# Reading an antibody interface, one round at a time

The target is a GlcG/HbpS family heme-binding protein from Pseudomonas.

Target sequence: MILTQSCLTLDLARHCLNATLQKASELNVRVSIAIVDVGGNLIHMAHMDGAPLQSRDIALNKALTAVGFGISTSQWQSRLERCSTAVQRGLPAQPTIALFGGGEPFRLTSQVIGAIGVSGASEAIDCECALAAIARATELLDLEQ

Starting antibody Fv, numbered sequentially along each chain: VH: QVQLQESGPGLVKPSETLSLTCTVSGFTDKNVEDHWVRQAPGKGLEWLGVINRQGDTEYNTPFTSRLTISVDTSKNQFSLKLSSVTAADTAVYYCARQHRIAIKHWGQGTLVTVSS VL: EIVLTQSPDFQSVTPKEKVTITCRASQSVLFYLHWYQQKPDQSPKLLIKHATTLHSGIPSRFSGSGSGTDFTLTINSLEAEDAATYYCQQDNNFPWTFGQGTKLEIK

A model of the two together, with the target as the first chain:
Amino acid sequence: MILTQSCLTLDLARHCLNATLQKASELNVRVSIAIVDVGGNLIHMAHMDGAPLQSRDIALNKALTAVGFGISTSQWQSRLERCSTAVQRGLPAQPTIALFGGGEPFRLTSQVIGAIGVSGASEAIDCECALAAIARATELLDLEQ
Amino acid sequence: QVQLQESGPGLVKPSETLSLTCTVSGFTDKNVEDHWVRQAPGKGLEWLGVINRQGDTEYNTPFTSRLTISVDTSKNQFSLKLSSVTAADTAVYYCARQHRIAIKHWGQGTLVTVSS
Amino acid sequence: EIVLTQSPDFQSVTPKEKVTITCRASQSVLFYLHWYQQKPDQSPKLLIKHATTLHSGIPSRFSGSGSGTDFTLTINSLEAEDAATYYCQQDNNFPWTFGQGTKLEIK
Repeated sequence: MILTQSCLTLDLARHCLNATLQKASELNVRVSIAIVDVGGNLIHMAHMDGAPLQSRDIALNKALTAVGFGISTSQWQSRLERCSTAVQRGLPAQPTIALFGGGEPFRLTSQVIGAIGVSGASEAIDCECALAAIARATELLDLEQ
Repeated sequence: QVQLQESGPGLVKPSETLSLTCTVSGFTDKNVEDHWVRQAPGKGLEWLGVINRQGDTEYNTPFTSRLTISVDTSKNQFSLKLSSVTAADTAVYYCARQHRIAIKHWGQGTLVTVSS
Repeated sequence: EIVLTQSPDFQSVTPKEKVTITCRASQSVLFYLHWYQQKPDQSPKLLIKHATTLHSGIPSRFSGSGSGTDFTLTINSLEAEDAATYYCQQDNNFPWTFGQGTKLEIK
């Protein structure tokens, strides 16, 4: 038995990372960006000059969380409210988990093909930067035959 | 170009099973998911469910106990069975194909009337 | 379940004018919102995908905006052929849901 999965390529990741960098510059913020494939392997990254040191790991953790759970990391505040106390305390303590906005899965149909994570500004601005990548991916994926 | 065509009985008796087949023709990418959507006369669109090429399904909440969607990839077909129908299930039934992003292809729709 | 509420339910509009239709989600759907047009006795037709991206072959007078919970479909210079019912649809979370529809008629 084997599983076949669509994976985000480096070529698509380069376009998406550039869109996020452009958005961050427009918003006058300095962020770290991480893009991972379906297996959680880092395939592309940037750390803007002057971005906070901790943003590198946080951006990667947002990307890993988004690809692993298949939902935007911005949805976790409300999702945790519906979880048991054990999950509310335990899940945020796990390595590689970031349960706040700035992580977004890339989707093709309903299938997750990778994810982006952005960290270094406010949560809202990290989300805006990440969504710029999703918008760019939408344009490019829709052009393929 | 992708074309979808619904087929099946247009009249179904109450308590019986509504059964429809959608035949898909034309070239298509592997990145598709297939949907059933219905529209009661004079009403809005109601999503029923989706099936992917592997046979995985998701159903709208009110239909989880009555709805079965299946796929036959060798015939380029997918189908709907809705059990225990009532007059409330009278609607135009659309099959539709999501290609990559959003539903892009719709069948013509077929009216199914549930009547004694 | 994510409920999509459109406004208005019905609007009678003059050709060449700007028309705005809104869709409000009961919880965030991020970008995962699409717009469809359905003319009488026809199948729905995709207009806009992922909130803002115009589908190929759709006239540029159509545009979409918004993210999160508040979305807008705009027709910048209404034409007679745009008389139809418009639906928003989300695919952020199962089950997929449609808005109740907005019917546009020409004065």

All structures and outcomes here are computed predictions, untested by experiment.

## Round 1: What does heavy-chain Glu33→Asp do?

Result: The variant is a poorer predicted binder, so the start remains the working design. In CDR-H1, Glu33 rests against target Thr109 and Ser110 and hydrogen-bonds to the serine. Aspartate keeps the charge but may be too short to reach, although its pose is too uncertain to tell.

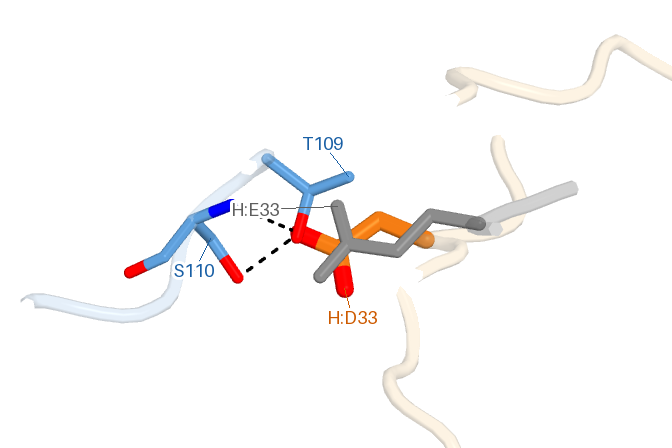
Heavy-chain Glu33→Asp beside target Thr109 and Ser110, with the old side chain gray, the new one orange and target residues blue. Dashes in these pictures mark polar contacts in a single prediction; the text goes by what most predictions agree on, which may be fewer bonds.

## Round 2: How does heavy-chain Arg100→Gln fare?

Result: This substitution is expected to hurt badly and is dropped. Arg100, in CDR-H3, touches target Leu108, forms a salt bridge with Glu144 and shares a backbone hydrogen bond with Thr109. Glutamine cannot be placed reliably, but its shorter reach and missing charge are plausible causes.

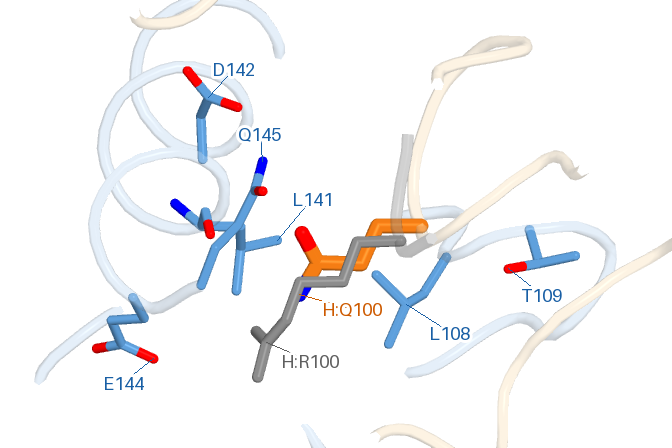
Heavy-chain Arg100→Gln near target Leu108, Thr109 and Glu144.

## Round 3: What about light-chain Tyr32→Phe?

Result: A far poorer predicted binder emerges, and tyrosine stays. This CDR-L1 residue lies against target Arg107 and hydrogen-bonds to the backbone of Pro105. Phenylalanine lacks only the hydroxyl, which suggests that group matters, though there is no dependable pose to confirm it.

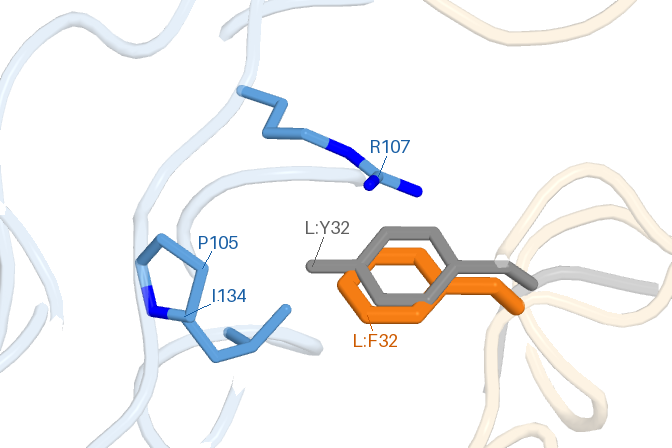
Light-chain Tyr32→Phe with target Pro105, Arg107 and Ile134.

## Round 4: What follows from heavy-chain Arg100→Ser?

Result: Serine is expected to hurt greatly and is set aside. Its contacts are uncertain, but so small and neutral a side chain probably cannot replace arginine against target Leu108 and Glu144.

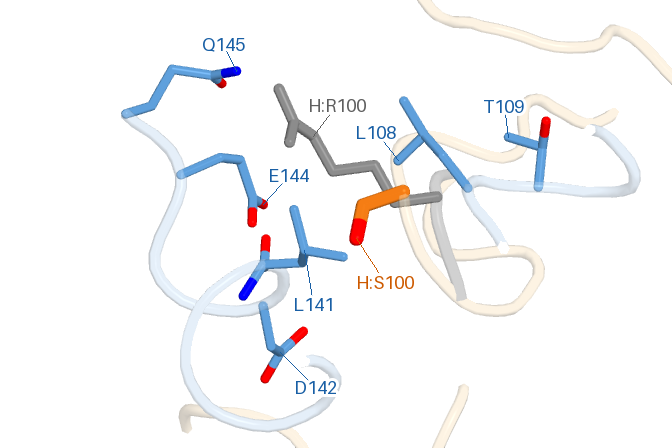
Heavy-chain Arg100→Ser beside target Leu108, Thr109 and Glu144.

## Round 5: What does light-chain Asn93→Gln do?

Result: Predicted binding is about the same, and the working design keeps asparagine. Asn93, in CDR-L3, only grazes target Gln75, and the longer amide finds no lasting partner. There seems to be little here to lose at this stage.

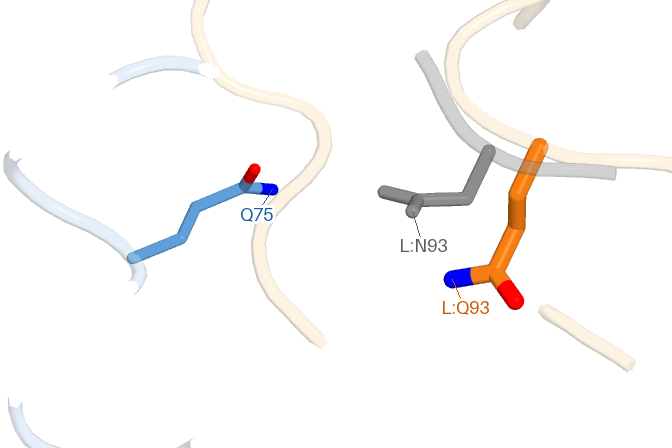
Light-chain Asn93→Gln near target Gln75.

## Round 6: How does heavy-chain Ile101→Thr fare?

Result: The variant is a far better predicted binder and becomes the working design. Ile101, in CDR-H3, leans on target Thr138. Threonine preserves that contact while also touching and hydrogen-bonding to Asp142. A branched side chain with a hydroxyl probably suits this polar stretch of helix better than hydrocarbon alone.

Elsewhere, heavy-chain Glu33 gains a hydrogen bond to target Thr109 and light-chain Leu30 meets target Leu131, while light-chain His50 loses its hydrogen bond to target Thr138.

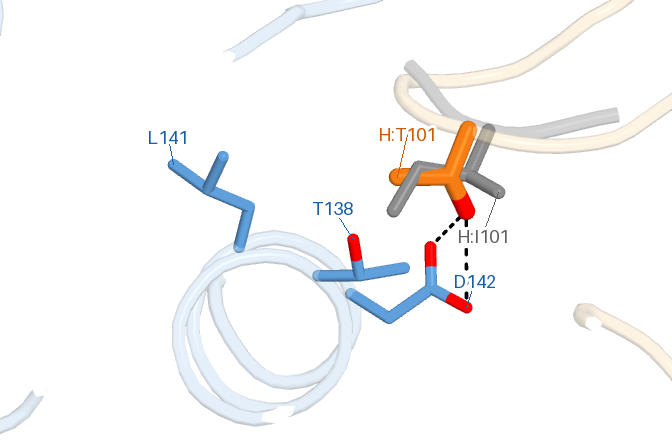
Heavy-chain Ile101→Thr with target Thr138, Leu141 and Asp142.

## Round 7: What about light-chain Phe31→Ser?

Result: The change is expected to hurt severely and is discarded. The CDR-L1 phenylalanine covers a hydrophobic helical patch formed by target Leu131, Ile134 and Ala135. Serine makes no stable contact and likely leaves it exposed. Light-chain Leu30 also loses target Leu131, and heavy-chain Glu33 loses part of its contact with target Ser110.

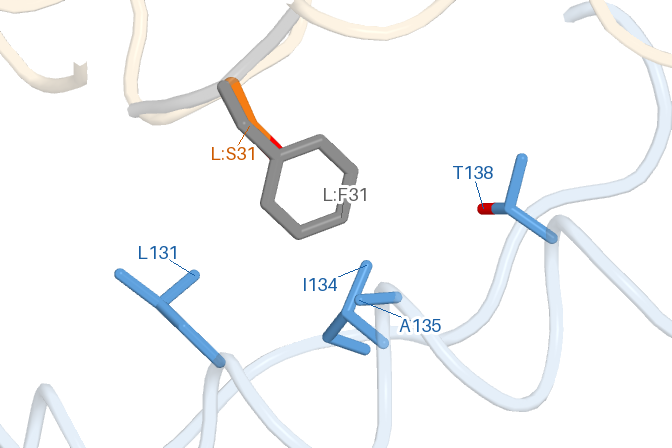
Light-chain Phe31→Ser beside target Leu131, Ile134 and Ala135.

## Round 8: What do heavy-chain Glu58→Asn and light-chain Leu30→Gln do together?

Result: The pair is expected to help, and both enter the working design. In CDR-L1, Gln30 retains leucine's contact with target Leu131, and its amide adds hydrogen bonds to Ser72 and Glu104. Heavy-chain position 58, in CDR-H2, has no persistent target contact before or after. The new bonds are a plausible explanation, but neither substitution is tested alone, so neither can take the credit.

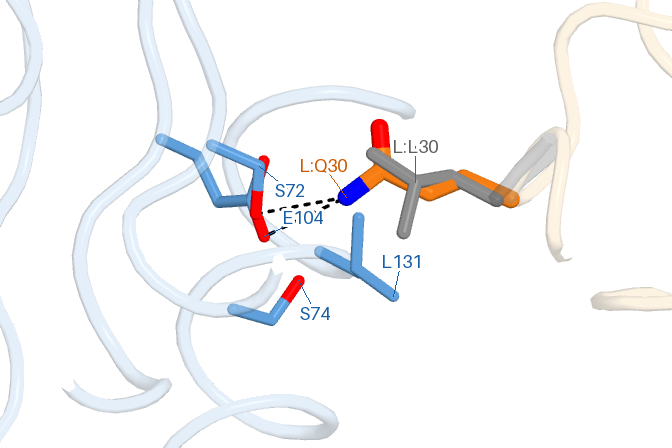
Light-chain Leu30→Gln among target Ser72, Glu104 and Leu131.

## Round 9: How do light-chain Tyr32→Leu and Asn93→Thr fare together?

Result: They make a far poorer predicted binder, and neither is kept. Leucine loses tyrosine's contact with target Arg107. Asn93 by now hydrogen-bonds to target Gln75, which threonine merely brushes.

Light-chain Asp91 also loses its salt bridge and hydrogen bond to target Arg107, and light-chain Gln30 its bond to target Ser72, although heavy-chain Arg100 gains one to the backbone of target Glu144. Disruption around Arg107 may be responsible, but the two substitutions' effects cannot be separated.

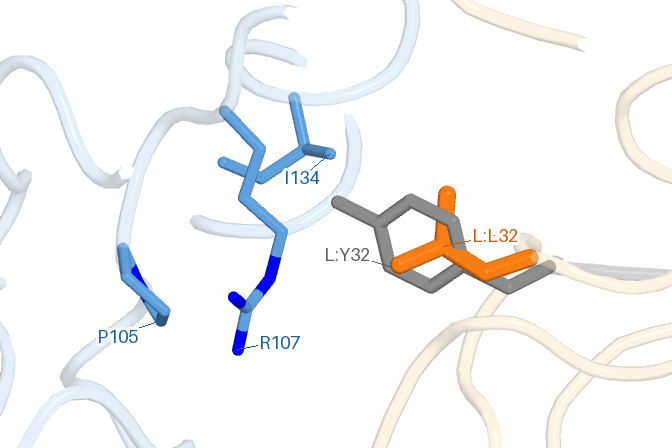
Light-chain Tyr32→Leu near target Pro105, Arg107 and Ile134.

## Round 10: What follows from heavy-chain Arg100→His?

Result: Histidine is expected to hurt a great deal, so arginine stays. The hydrogen bonds to the target backbone at Thr109 and Leu141 survive, and the ring sits against Leu108 and Leu141, but the Glu144 salt bridge disappears. Heavy-chain His99 gains a bond to target Gln145, while light-chain Phe31 slips off target Ala135. Like glutamine and serine, histidine lacks arginine's length and dependable positive charge, which may explain all three results.

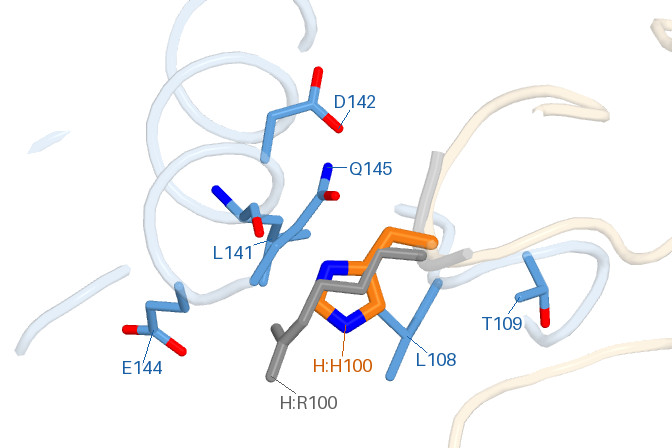
Heavy-chain Arg100→His with target Leu108, Leu141 and Glu144.

## Round 11: What does light-chain Phe31→Ile do?

Result: It gives a comparable predicted binder, and the working design is unchanged. Isoleucine contacts target Ile134 and Ala135 just as phenylalanine does, suggesting that hydrophobic bulk can serve here without an aromatic ring.

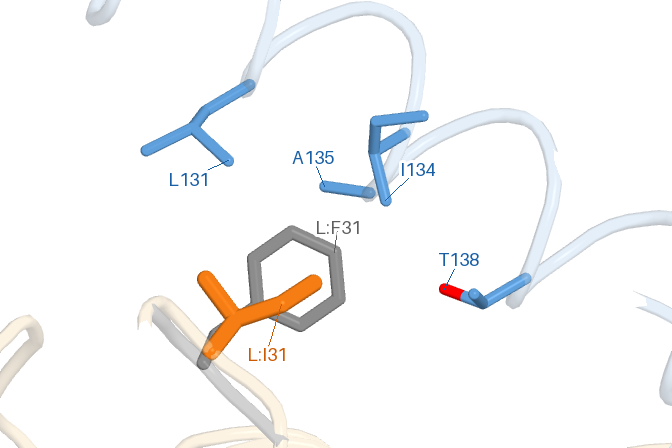
Light-chain Phe31→Ile beside target Ile134 and Ala135.

## Round 12: What about light-chain Phe31→Val?

Result: Valine yields a far poorer predicted binder and is rejected. It touches target Leu131 instead of Ile134 and Ala135. One carbon smaller than isoleucine, it may be unable to cover the patch.

Other light-chain contacts shift too: Gln30 trades its bonds to target Ser72 and Glu104 for one to Ser74, Tyr32 picks up target Ile134, and Phe94 leaves target Ser110.

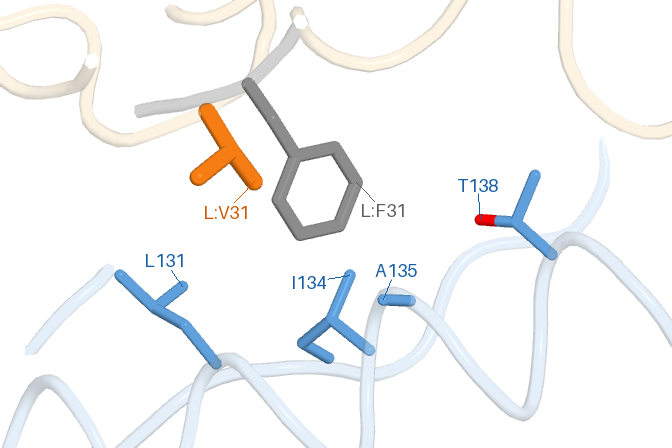
Light-chain Phe31→Val near target Leu131, Ile134 and Ala135.

## Round 13: How does heavy-chain Gln98→Leu fare?

Result: This CDR-H3 substitution is expected to help and joins the working design. The polar glutamine and nonpolar leucine both rest against target Thr109, so the contacts do not explain the gain.

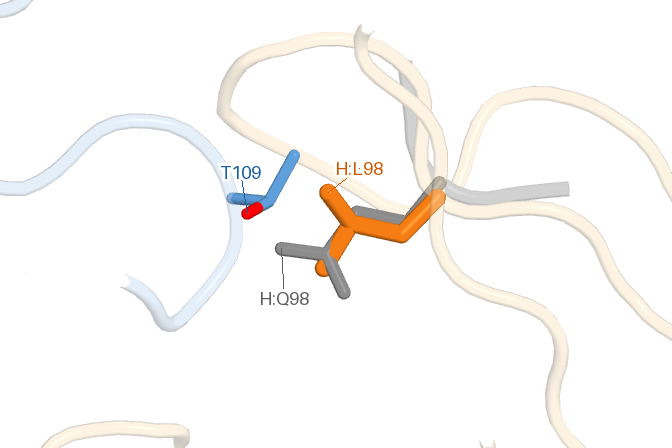
Heavy-chain Gln98→Leu beside target Thr109.

## Round 14: What follows from heavy-chain Glu33→Ser?

Result: The variant is a poorer predicted binder, and glutamate remains. Glu33 hydrogen-bonds to target Thr109 and Ser110, including the latter's backbone, while serine scarcely reaches either. Together with round 1, this suggests that length matters.

Heavy-chain Asn31 and Thr101 and light-chain Tyr32 also lose packing contacts. New contacts from light-chain Asn92 to target Arg107 and light-chain Trp96 to target Ser110 apparently do not compensate.

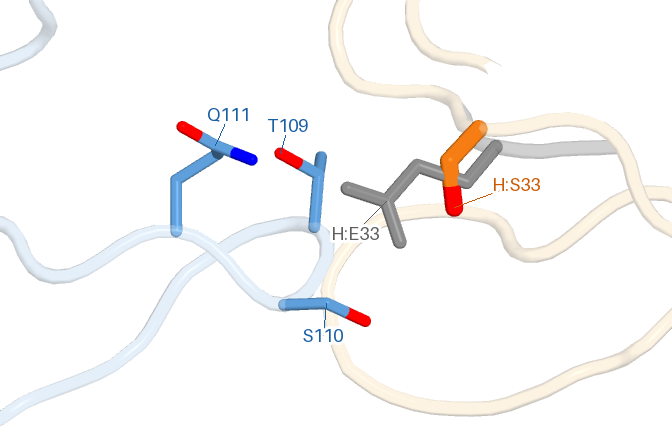
Heavy-chain Glu33→Ser with target Thr109, Ser110 and Gln111.

## Round 15: What does heavy-chain Asn31→Thr do?

Result: It is expected to make little difference and is not carried forward. Either small polar residue at this CDR-H1 position lies against target Leu108, which may explain the tolerance. Light-chain Phe31 gains a contact with target Thr138, without evident benefit.

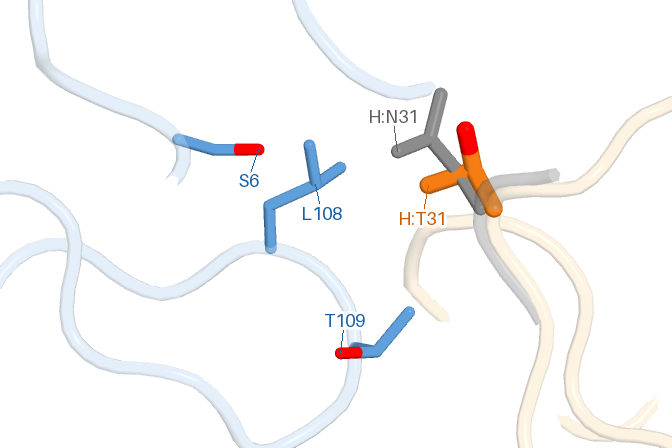
Heavy-chain Asn31→Thr near target Ser6, Leu108 and Thr109.

## The final design and what this target wants

The best design comes from round 13 and carries heavy-chain Glu58→Asn, Gln98→Leu and Ile101→Thr, plus light-chain Leu30→Gln. It is a far better predicted binder than the start, with a confidently modelled interface.

Final sequence: VH: QVQLQESGPGLVKPSETLSLTCTVSGFTDKNVEDHWVRQAPGKGLEWLGVINRQGDTNYNTPFTSRLTISVDTSKNQFSLKLSSVTAADTAVYYCARLHRTAIKHWGQGTLVTVSS VL: EIVLTQSPDFQSVTPKEKVTITCRASQSVQFYLHWYQQKPDQSPKLLIKHATTLHSGIPSRFSGSGSGTDFTLTINSLEAEDAATYYCQQDNNFPWTFGQGTKLEIK

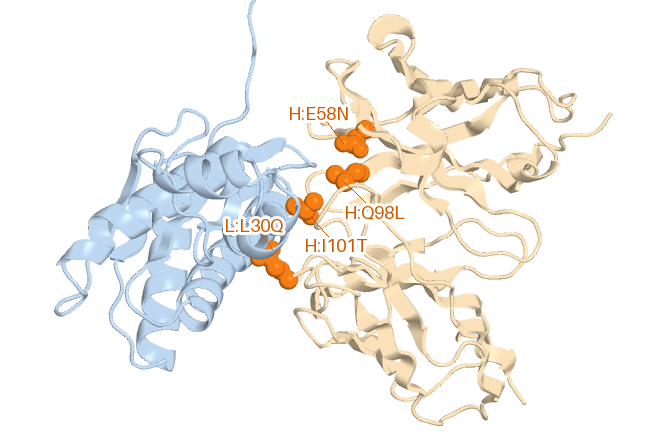
The final complex, with the target pale blue, the antibody pale orange and side chains that differ from the start as orange spheres.

On the heavy chain, the predictions favor a long glutamate at 33 to bond with the target's Thr109–Ser110 loop, leucine at 98 beside that loop, and threonine at 101 to offer a hydroxyl to target Asp142. That aspartate also forms salt bridges with heavy-chain Lys104 and light-chain Lys49. Heavy-chain Arg100 is strongly preferred, though its salt bridge to target Glu144 is absent from the final model, so its reach across Leu108, Leu141 and Asp142 may matter too.

On the light chain, they favor a large hydrophobic residue at 31, phenylalanine or isoleucine, over target Ile134 and Ala135, and tyrosine at 32 against target Arg107. Glutamine at 30 appears to suit the border between target Glu104 and Leu131, though it is only tested in a pair.

The predictions argue against shortening heavy-chain Glu33 or Arg100, shrinking light-chain Phe31 to valine or serine, and removing the hydroxyl from light-chain Tyr32.